Designing a minibinder against a Rieske domain

A binding site made of exposed nonpolar side chains and nearby positive charges poses a problem of solvation. Covering a hydrocarbon surface releases water and is usually favorable, but stripping water from a charge is costly unless a polar partner takes its place. The target here, a Rieske domain-containing protein from Pseudomonadota, presents such a mixture, mostly on loops, and the binder is a three-helix protein of 94 residues. However reasonable they look, the structures and binding effects described here are all computed rather than measured.

Target sequence: MAIHDAGKADELAIGERKLLKLNGEKILLFRLESGYHAVQANCTHLMMPLKKGKLLDGKTLQCPIHRAEFDVASGEVIKWANFPPGIQALNIVRKEKCLKTYAVSVEDGQLSVEV

Starting binder: GEVEEAIEEMKEQIPDMVMVGEILLKKLKKKGGSVEEKERAIERGREFFLEMVEYYFEEELEDPEEAKKALEEFEKLFDTEVMEKLRKMIKELQ

This is the structural model for those sequences.
């Protein structure tokens, strides 16, 4: 594991995110009321990009394609893929899987992500 | 490069797509589904999945021409690796 520079803490407002590519991994870094959190940038259902997903109630990321919902801070599945109608066939083989999370630290206004 | 990485990511979904297709075909056989119903079902699945793959390439690749090329290349692979297998299975379930 290695520590990577992830930019300045004050460039993100609460509710904002940015996409990073660190050590070959695509990562979404969020600033929430609870602090800074980083998760894998692709949905665990079918690897659809999460960067344009809705942030529900300031803490839950919804996949824009299949509406799987994940707690950003923990990566836990809140609601599995449920859209469009008919997705049930795919969910037979594609079971719930949490998002990978990455440790984020702030030092002197600088963000770092452990990958 | 970036195009090859995106195609490889979608290729990793292929084994599960074969499995989904096989499960659906077995369910249709159990319900007395015709060959025609089975063929229509896997074609709908193909259309559904490839629309999603198109979205994936459009979002992951900056150049629209690269996204179109990636989709065309993946579609051929999907037909060979998934659709041919499922059509063979339809014949075997008769």
């Amino acid at each position: 594991m290695a520590i990577h520079d992830a930019g300045k803490a004050d460039e993100l407002a609460i509710g904002e995110r940015k996409l990073l590519k660190l050590n070959g991994e695509k990562i979404l870094l969020f600033r929430l009321e609870s602090g800074y959190h980083a998760v894998q940038a692709n949905c665990t259902h079918l690897m659809m990009p999460l960067k344009k997903g809705k942030l529900l109630d300031g803490k839950t990321l919804q996949c824009p394609i299949h509406r799987a919902e994940f707690d950003v801070a923990s990566g836990e599945v809140i609601k599995w893929a449920n859209f469009p109608p008919g997705i049930q066939a795919l969910n037979i083989v594609r079971k719930e899987k949490c998002l990978k999370t990455y440790a984020v630290s702030v030092e002197d206004g600088q963000l770092s992500v452990e990958v | 490069g970036e195009v090859e990485e995106a195609i490889e990511e979608m290729k990793e979904q292929i084994p599960d797509m074969v499995m989904v297709g096989e499960i659906l075909l077995k369910k249709l056989k159990k319900k007395g589904g015709s060959v025609e119903e089975k063929e229509r079902a896997i074609e709908r699945g193909r259309e559904f999945f490839l629309e999603m793959v198109e979205y994936y390439f459009e979002e992951e690749l900056e150049d629209p021409e690269e996204a179109k090329k990636a989709l065309e290349e993946f579609e051929k692979l999907f037909d060979t690796e998934v659709m041919e297998k499922l059509r063979k299975m339809i014949k075997e379930l008769q």

At the start, helix 1 of the binder runs from the target's Met47 and Met48 to the stretch between Ala89 and Arg94. Helix 2 covers the target loop from Leu46 to Lys52, along with Ile65, His66 and Pro84. Each trial modifies the working design, meaning the best design so far, and is judged against it.

Trial 1 changes glutamine 13 to phenylalanine, methionine 19 to lysine, valine 20 to alanine and glutamate 84 to proline, and is predicted to strengthen binding. On helix 1, Gln13 hydrogen-bonds to target Arg94, whereas Phe13 lies against that arginine and target Leu46 and Met47. Lys19 keeps the contact with target Val93, Ala20 keeps target Leu90 but loses Ala89 and Val93, and binder position 84, on helix 3, makes no lasting contact. Burial of the new ring is a plausible benefit, though no substitution is isolated. All four enter the working design.

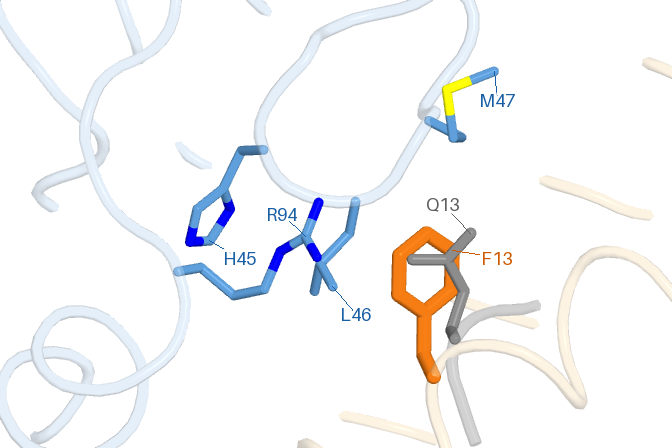
Glutamine 13 to phenylalanine, with the old side chain gray, the new one orange, and target His45, Leu46, Met47 and Arg94 blue. The close-ups each come from a single predicted structure, whose polar contacts are dashed; the discussion ignores those that don't recur across predictions.

Trial 2 changes glutamate 9 to aspartate, aspartate 16 to isoleucine, isoleucine 23 to glutamate and methionine 52 to asparagine. The modelled interaction gets weaker. On helix 2, Asn52 hydrogen-bonds to target His66 but gives up methionine's contacts with target Leu46 and Ile65. Ile16 cannot keep the salt bridge to target Arg94, and Glu23 only grazes the target helix that isoleucine covers. These losses probably outweigh the new hydrogen bond, and the working design stays.

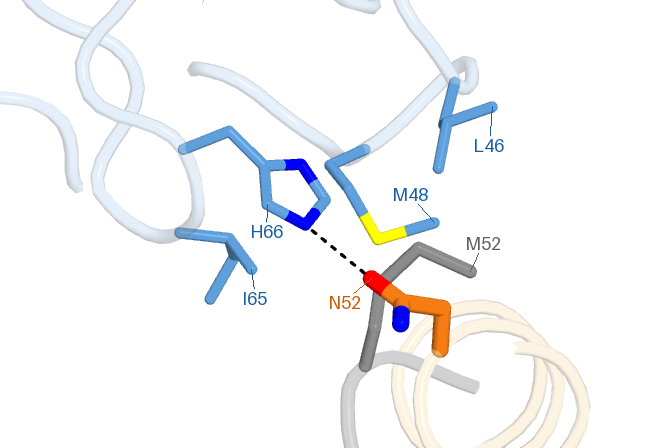
Methionine 52 to asparagine, beside target Leu46, Met48, Ile65 and His66.

Trial 3 changes phenylalanine 13 to tryptophan, methionine 17 to tryptophan, methionine 52 to phenylalanine and tyrosine 55 to isoleucine, and is predicted to destabilize the complex greatly. The old side chains cover much of the target's nonpolar surface, including Leu46, Ile65 and Leu90. Three replacements are bulkier, so crowding is possible, but the variant cannot be placed reliably enough to tell. It is discarded.

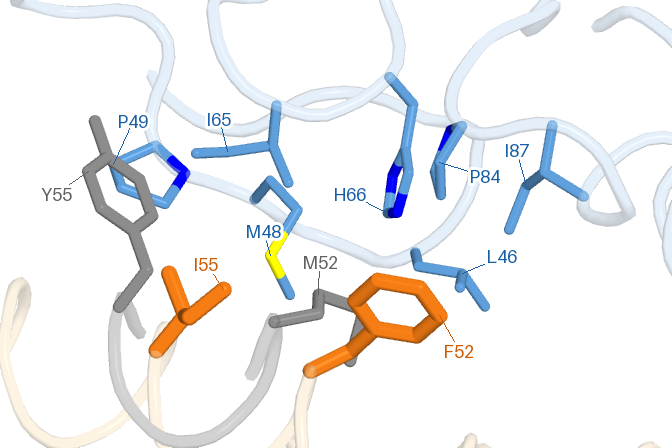
Methionine 52 to phenylalanine and tyrosine 55 to isoleucine, near target Leu46, Met48, Pro49, Ile65 and His66.

Trial 4 makes one substitution, glutamate 59 to aspartate, which is predicted to weaken binding. Glu59, on helix 2, lies along target Lys52 and forms a salt bridge with it. Asp59, shorter by a methylene group, pairs with target Lys26 and Lys51 instead, while binder Met10, Tyr55 and Glu60 each lose some packing. Since the charge is unchanged, reach appears to matter, and glutamate stays.

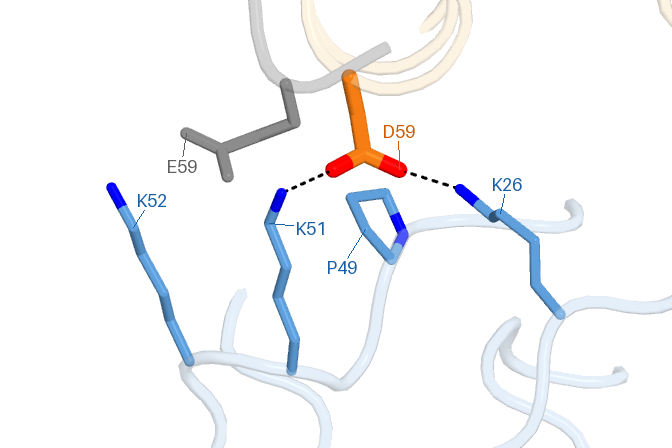
Glutamate 59 to aspartate, among target Lys26, Pro49, Lys51 and Lys52.

Trial 5 changes methionine 52 to tyrosine and tyrosine 55 to phenylalanine, and the modelled interaction gets much weaker. In the working design these residues sit a helical turn apart and both touch target Ile65. The variant has no trustworthy bound structure, so a rigid ring at 52 and a missing hydroxyl at 55 are both suspects. Neither is kept.

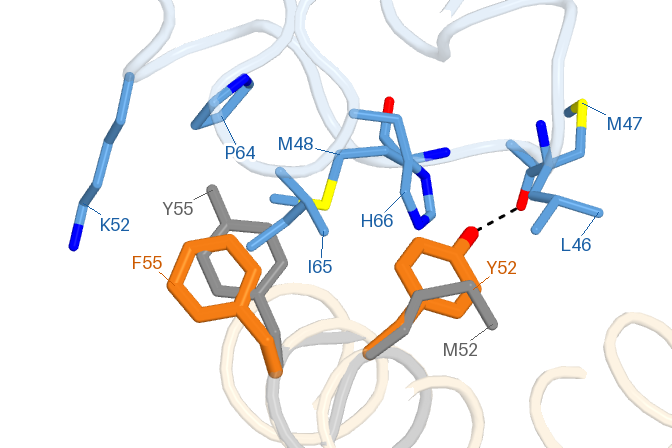
Methionine 52 to tyrosine and tyrosine 55 to phenylalanine, near target Leu46, Met48, Pro64, Ile65 and His66.

Trial 6 combines glutamate 9 to isoleucine, isoleucine 23 to methionine, phenylalanine 48 to valine and tyrosine 55 to phenylalanine. The set is predicted to be severely damaging and is dropped. It alters the side chains that cover target Ala89 and Ile92, Pro84, and the patch around Pro64. The new contacts are uncertain, but every replacement is nonpolar, which suggests that hydrophobicity alone is not enough.

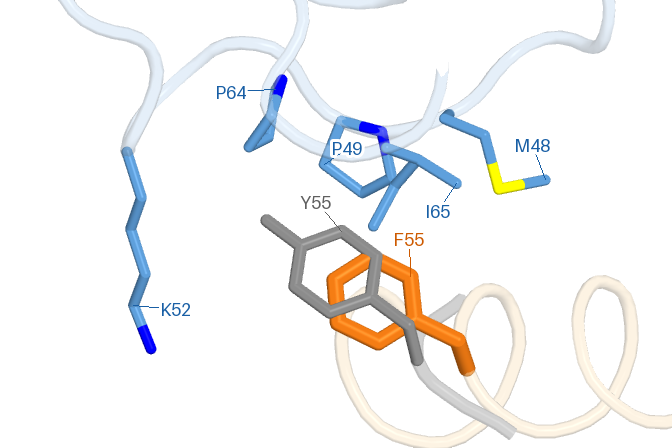
Tyrosine 55 to phenylalanine, with target Met48, Pro49, Lys52, Pro64 and Ile65.

Trial 7 changes isoleucine 23 to asparagine, tyrosine 55 to phenylalanine, tyrosine 56 to methionine and glutamate 59 to methionine, and is predicted to weaken binding sharply. The last three original residues surround target Pro49, and methionine cannot reproduce the salt bridge from Glu59 to target Lys52. Disrupting this cluster may explain why no clear binding mode emerges. The working design stands.

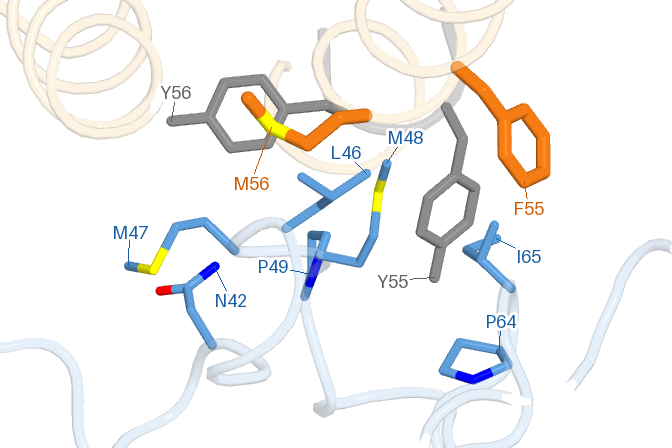
Tyrosine 55 to phenylalanine and tyrosine 56 to methionine, near target Met47, Met48, Pro49, Pro64 and Ile65.

Trial 8 changes only alanine 20 to tyrosine, which is predicted to destabilize the complex greatly. Ala20 touches target Leu90, and the tyrosine reaches target Ala89 as well. However, binder Ile23 loses Ala89, and on the other helix Met52 and Tyr55 lose target Ile65 and Pro64, respectively. The large ring probably shifts the whole binder, so that a local gain costs packing elsewhere. Alanine stays.

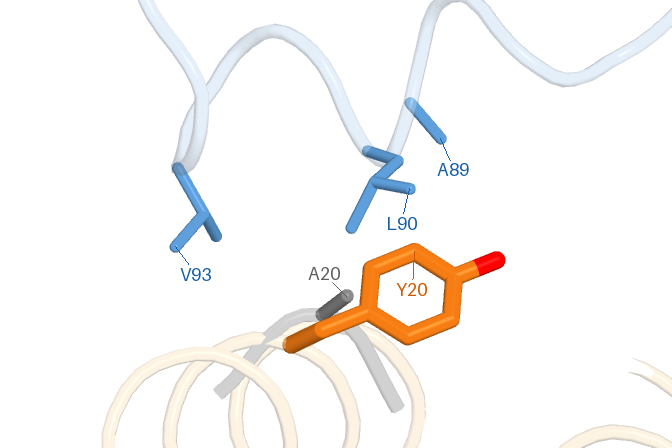
Alanine 20 to tyrosine, facing target Ala89, Leu90 and Val93.

In trial 9, with phenylalanine 13 to aspartate and glutamate 59 to serine, the modelled interaction gets far weaker. The pair removes both the ring against target Leu46 and Met47 and the salt bridge to target Lys52. Aspartate might seem a partner for target Arg94, but burying its charge among nonpolar neighbors would be costly. No dependable structure is available to check this, and the pair is rejected.

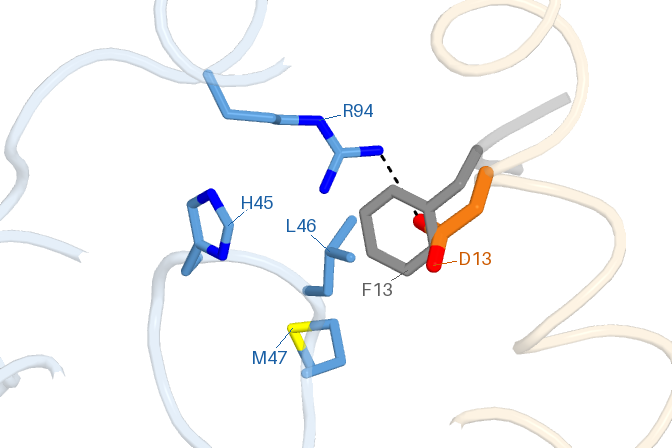
Phenylalanine 13 to aspartate, beside target His45, Leu46, Met47 and Arg94.

Trial 10 changes methionine 10 to phenylalanine, aspartate 16 to isoleucine, phenylalanine 48 to alanine and tyrosine 55 to arginine, and is predicted to be very damaging. Where the variant sits is unresolved. It lacks the acid that pairs with target Arg94 and the ring that covers target Pro84, and Arg55 brings positive charge toward a lysine-rich loop. Any of these could contribute, and none is retained.

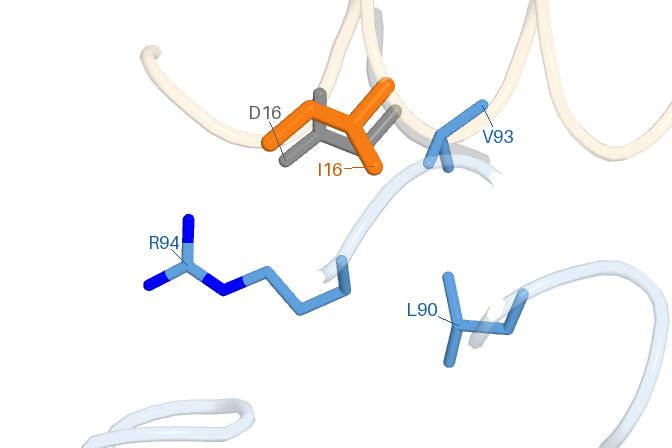
Aspartate 16 to isoleucine, with target Leu90, Val93 and Arg94.

Trial 11 changes aspartate 16 to tryptophan, alanine 20 to methionine, phenylalanine 48 to valine and phenylalanine 49 to serine. Together they are predicted to weaken binding greatly and are set aside. Helix 1 gains bulk opposite target Leu90 and Val93, while helix 2 loses rings near target Pro84 and Leu46. The resulting geometry is uncertain, though crowding at position 20 would agree with trial 8.

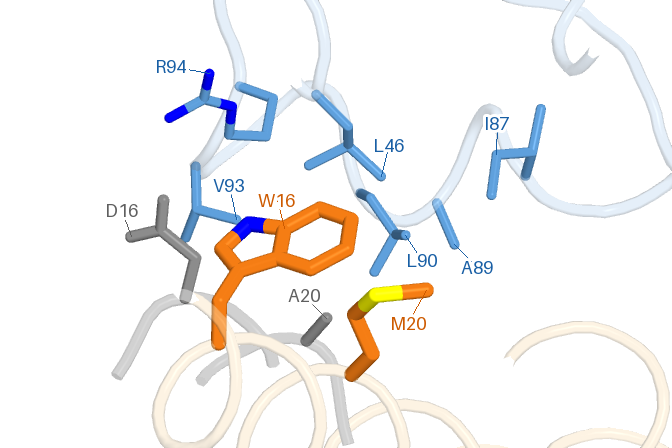
Aspartate 16 to tryptophan and alanine 20 to methionine, near target Ala89, Leu90, Val93 and Arg94.

Trial 12 changes phenylalanine 13 to glutamine, lysine 19 to methionine, phenylalanine 48 to alanine and leucine 86 to tyrosine, and is predicted to destabilize the complex. Gln13 recovers its hydrogen bond to target Arg94 and touches Leu46, but no longer Met47. Ala48 falls short of target Pro84, Met19 still meets target Val93, and Tyr86 on helix 3 makes no lasting contact. The two lost rings are the likeliest cause, and the working design is unchanged.

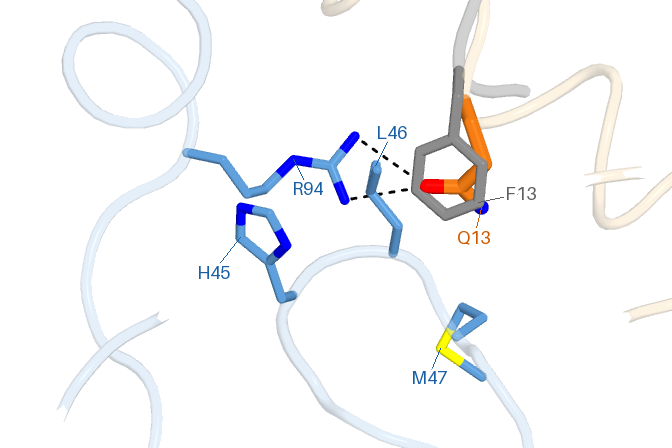
Phenylalanine 13 to glutamine, beside target His45, Leu46, Met47 and Arg94.

Trial 13 introduces lysine 11 to proline, aspartate 16 to isoleucine, methionine 52 to asparagine and tyrosine 55 to glutamate. The modelled interaction gets much weaker, and the variant is dropped. Without a credible complex, only general chemistry offers reasons. Binder position 11 makes no lasting contact, but proline there may distort helix 1, while Asn52 and Glu55 put polar groups where the old residues cover target Ile65.

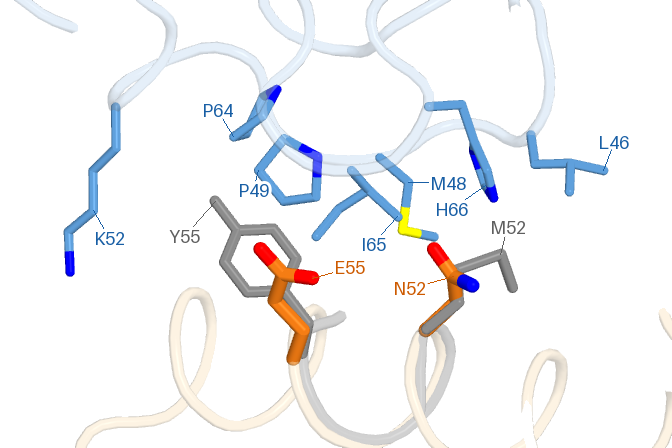
Methionine 52 to asparagine and tyrosine 55 to glutamate, overlaid on the working design's pose near target Met48, Pro49, Pro64, Ile65 and His66.

Trial 14 changes leucine 24 to isoleucine and tyrosine 56 to isoleucine, and is predicted to be highly damaging. Leu24 only brushes target Ala89, whereas Tyr56 rests on target Met48 and Pro49. The short, branched isoleucine probably cannot replace that broad ring, although the substitutions are not separated and the new contacts are unknown. Both are discarded.

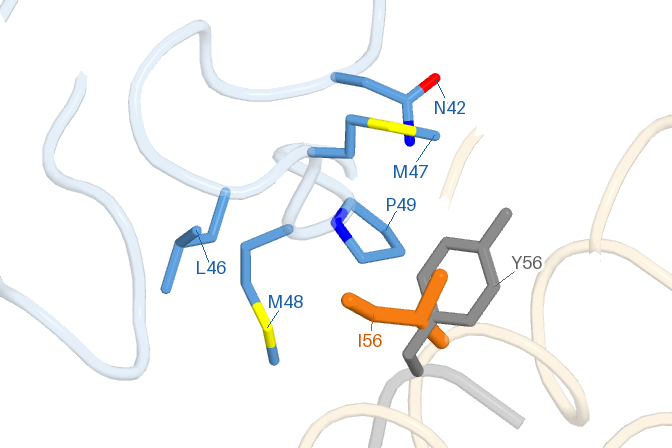
Tyrosine 56 to isoleucine, with target Asn42, Leu46, Met47, Met48 and Pro49.

Trial 15 combines phenylalanine 13 to glutamine, isoleucine 23 to leucine, phenylalanine 48 to glutamate and tyrosine 55 to glutamate, and is predicted to destabilize the complex severely. Acids might appear suited to a site bearing lysines, but these replace rings that lie on target Pro84, Pro49, Pro64 and Ile65, whose side chains cannot compensate a charge. That remains an inference, since the binder finds no well-defined position. Nothing is carried forward.

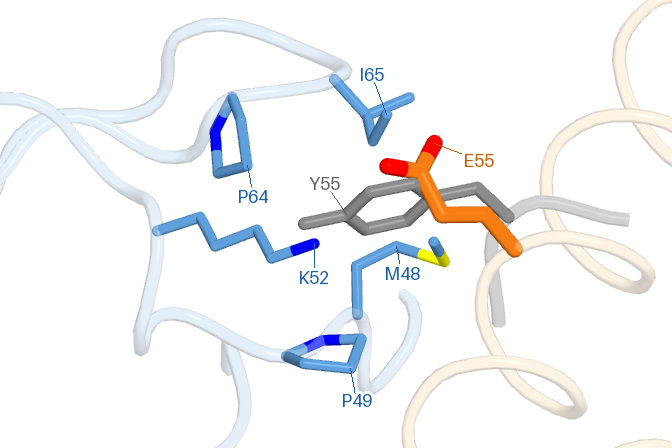
Tyrosine 55 to glutamate, with target Met48, Pro49, Lys52, Pro64 and Ile65.

Trial 16 changes glutamate 9 to arginine, phenylalanine 13 to methionine, aspartate 16 to alanine and tyrosine 56 to asparagine, and is predicted to weaken binding. Arg9 picks up target Met47 as Met13 lets go of it, and Ala16 forfeits the salt bridge to target Arg94. Asn56 hydrogen-bonds to the backbone of target Met47 but loses Pro49. As in trial 2, new hydrogen bonds apparently fail to repay lost packing and charge pairing, so the working design stays.

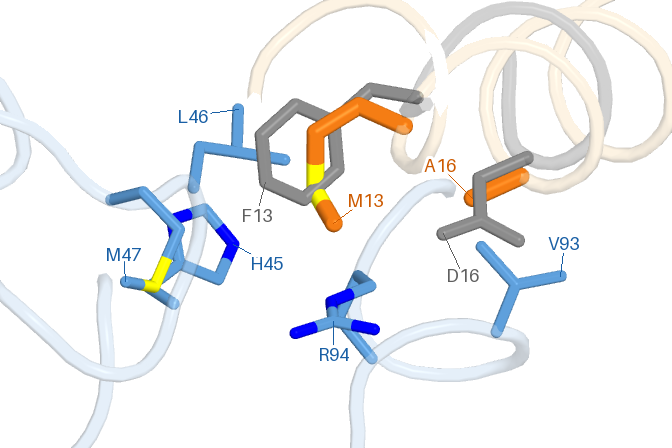
Phenylalanine 13 to methionine and aspartate 16 to alanine, near target Leu46, Met47, Val93 and Arg94.

Trial 17 changes only glutamate 9 to glutamine, which is predicted to be advantageous. Glu9, on helix 1, scarcely reaches target Met47, whereas Gln9 settles against it. The two side chains are nearly the same size, so the likely explanation is that a neutral amide is easier than a carboxylate to draw out of water beside methionine. Gln9 joins the working design.

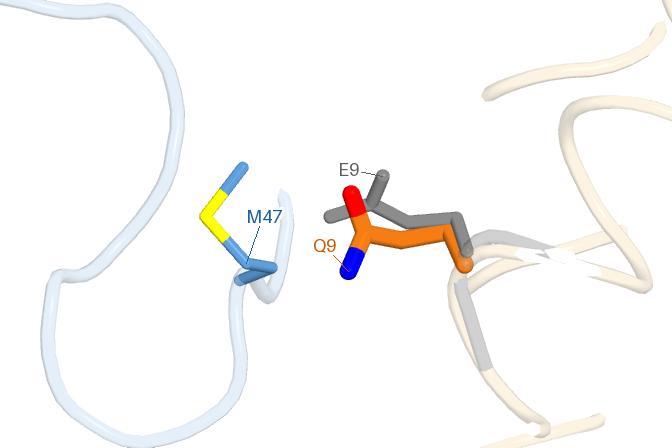
Glutamate 9 to glutamine, beside target Met47.

Trial 18 changes alanine 6 to tyrosine and methionine 52 to alanine, and is predicted to stabilize the complex greatly. Tyr6, on helix 1, makes only glancing contact with target Lys26, where alanine has no steady partner. Ala52 keeps target Met48 but gives up Leu46, Ile65 and His66, and binder Phe49 now rests on target Leu46. A smaller residue may let helix 2 seat better, but the contacts do not explain so large a gain, and neither substitution is tested alone. Both are carried forward.

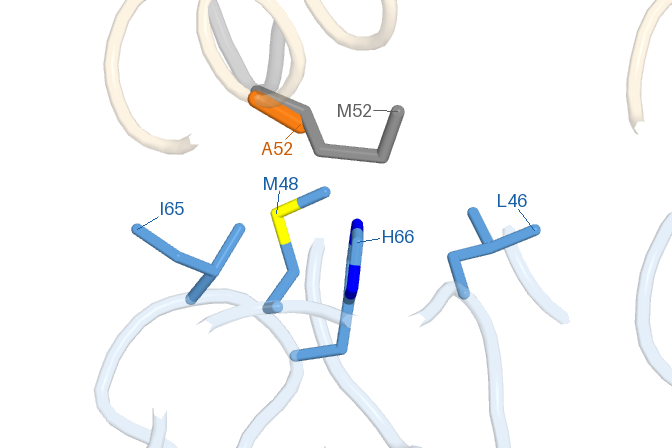
Methionine 52 to alanine, beside target Leu46, Met48, Ile65 and His66.

Trial 19 changes phenylalanine 48 to arginine and glutamate 59 to aspartate, and the modelled interaction gets weaker. Arg48 preserves the contact with target Pro84. Glu59 by now forms salt bridges with target Lys51 and Lys52 and a backbone hydrogen bond with Lys51, and of these Asp59 retains only the Lys51 salt bridge. Shorter reach would fit trial 4, though arginine may contribute. Neither is kept.

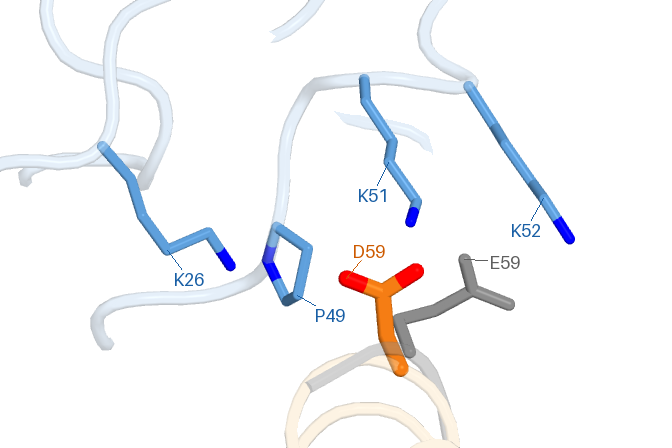
Glutamate 59 to aspartate, among target Lys26, Pro49, Lys51 and Lys52.

The best design overall comes from trial 18 and includes the substitutions of trials 1 and 17. Its modelled interaction is far stronger than that of the starting binder, and its interface is predicted with confidence.

Final binder: GEVEEYIEQMKEFIPDMVKAGEILLKKLKKKGGSVEEKERAIERGREFFLEAVEYYFEEELEDPEEAKKALEEFEKLFDTEVMPKLRKMIKELQ

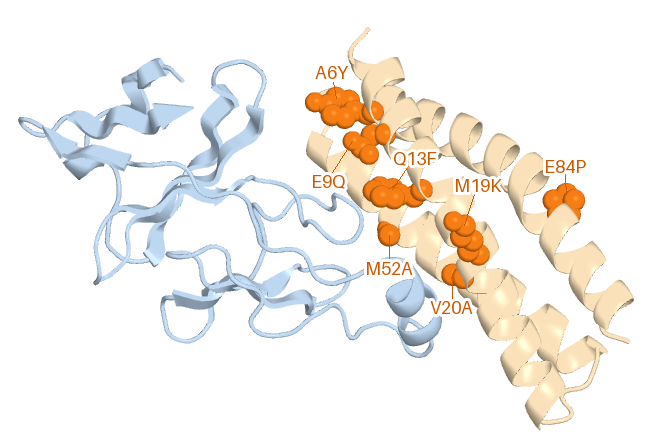
The final complex, with the target pale blue, the binder pale orange and the side chains that differ from the start as orange spheres.

The predictions favor a binder with closely fitted nonpolar side chains in the middle and acids at the edges. On helix 1, that means phenylalanine at 13 against target Leu46, Met47 and Arg94, glutamine rather than glutamate at 9, and aspartate at 16 to pair with target Arg94. Binder Met17, a small residue at 20 and Ile23 cover the target's helix. On helix 2, the favored design has Phe48 and Phe49 on target Pro84 and Leu46, Tyr55 and Tyr56 around target Pro49, and glutamates at 59 and 60 reaching the target's lysines. Alanine at 52 is favored in combination with tyrosine at 6.

The clearest things to avoid, because each is tested alone, are a large ring at 20 and a shortened acid at 59. The predictions also disfavor every variant that replaces Phe13, Phe48, Tyr55 or Tyr56, removes the charge at 16 or puts a ring at 52, although those substitutions always come with others and their individual costs remain uncertain.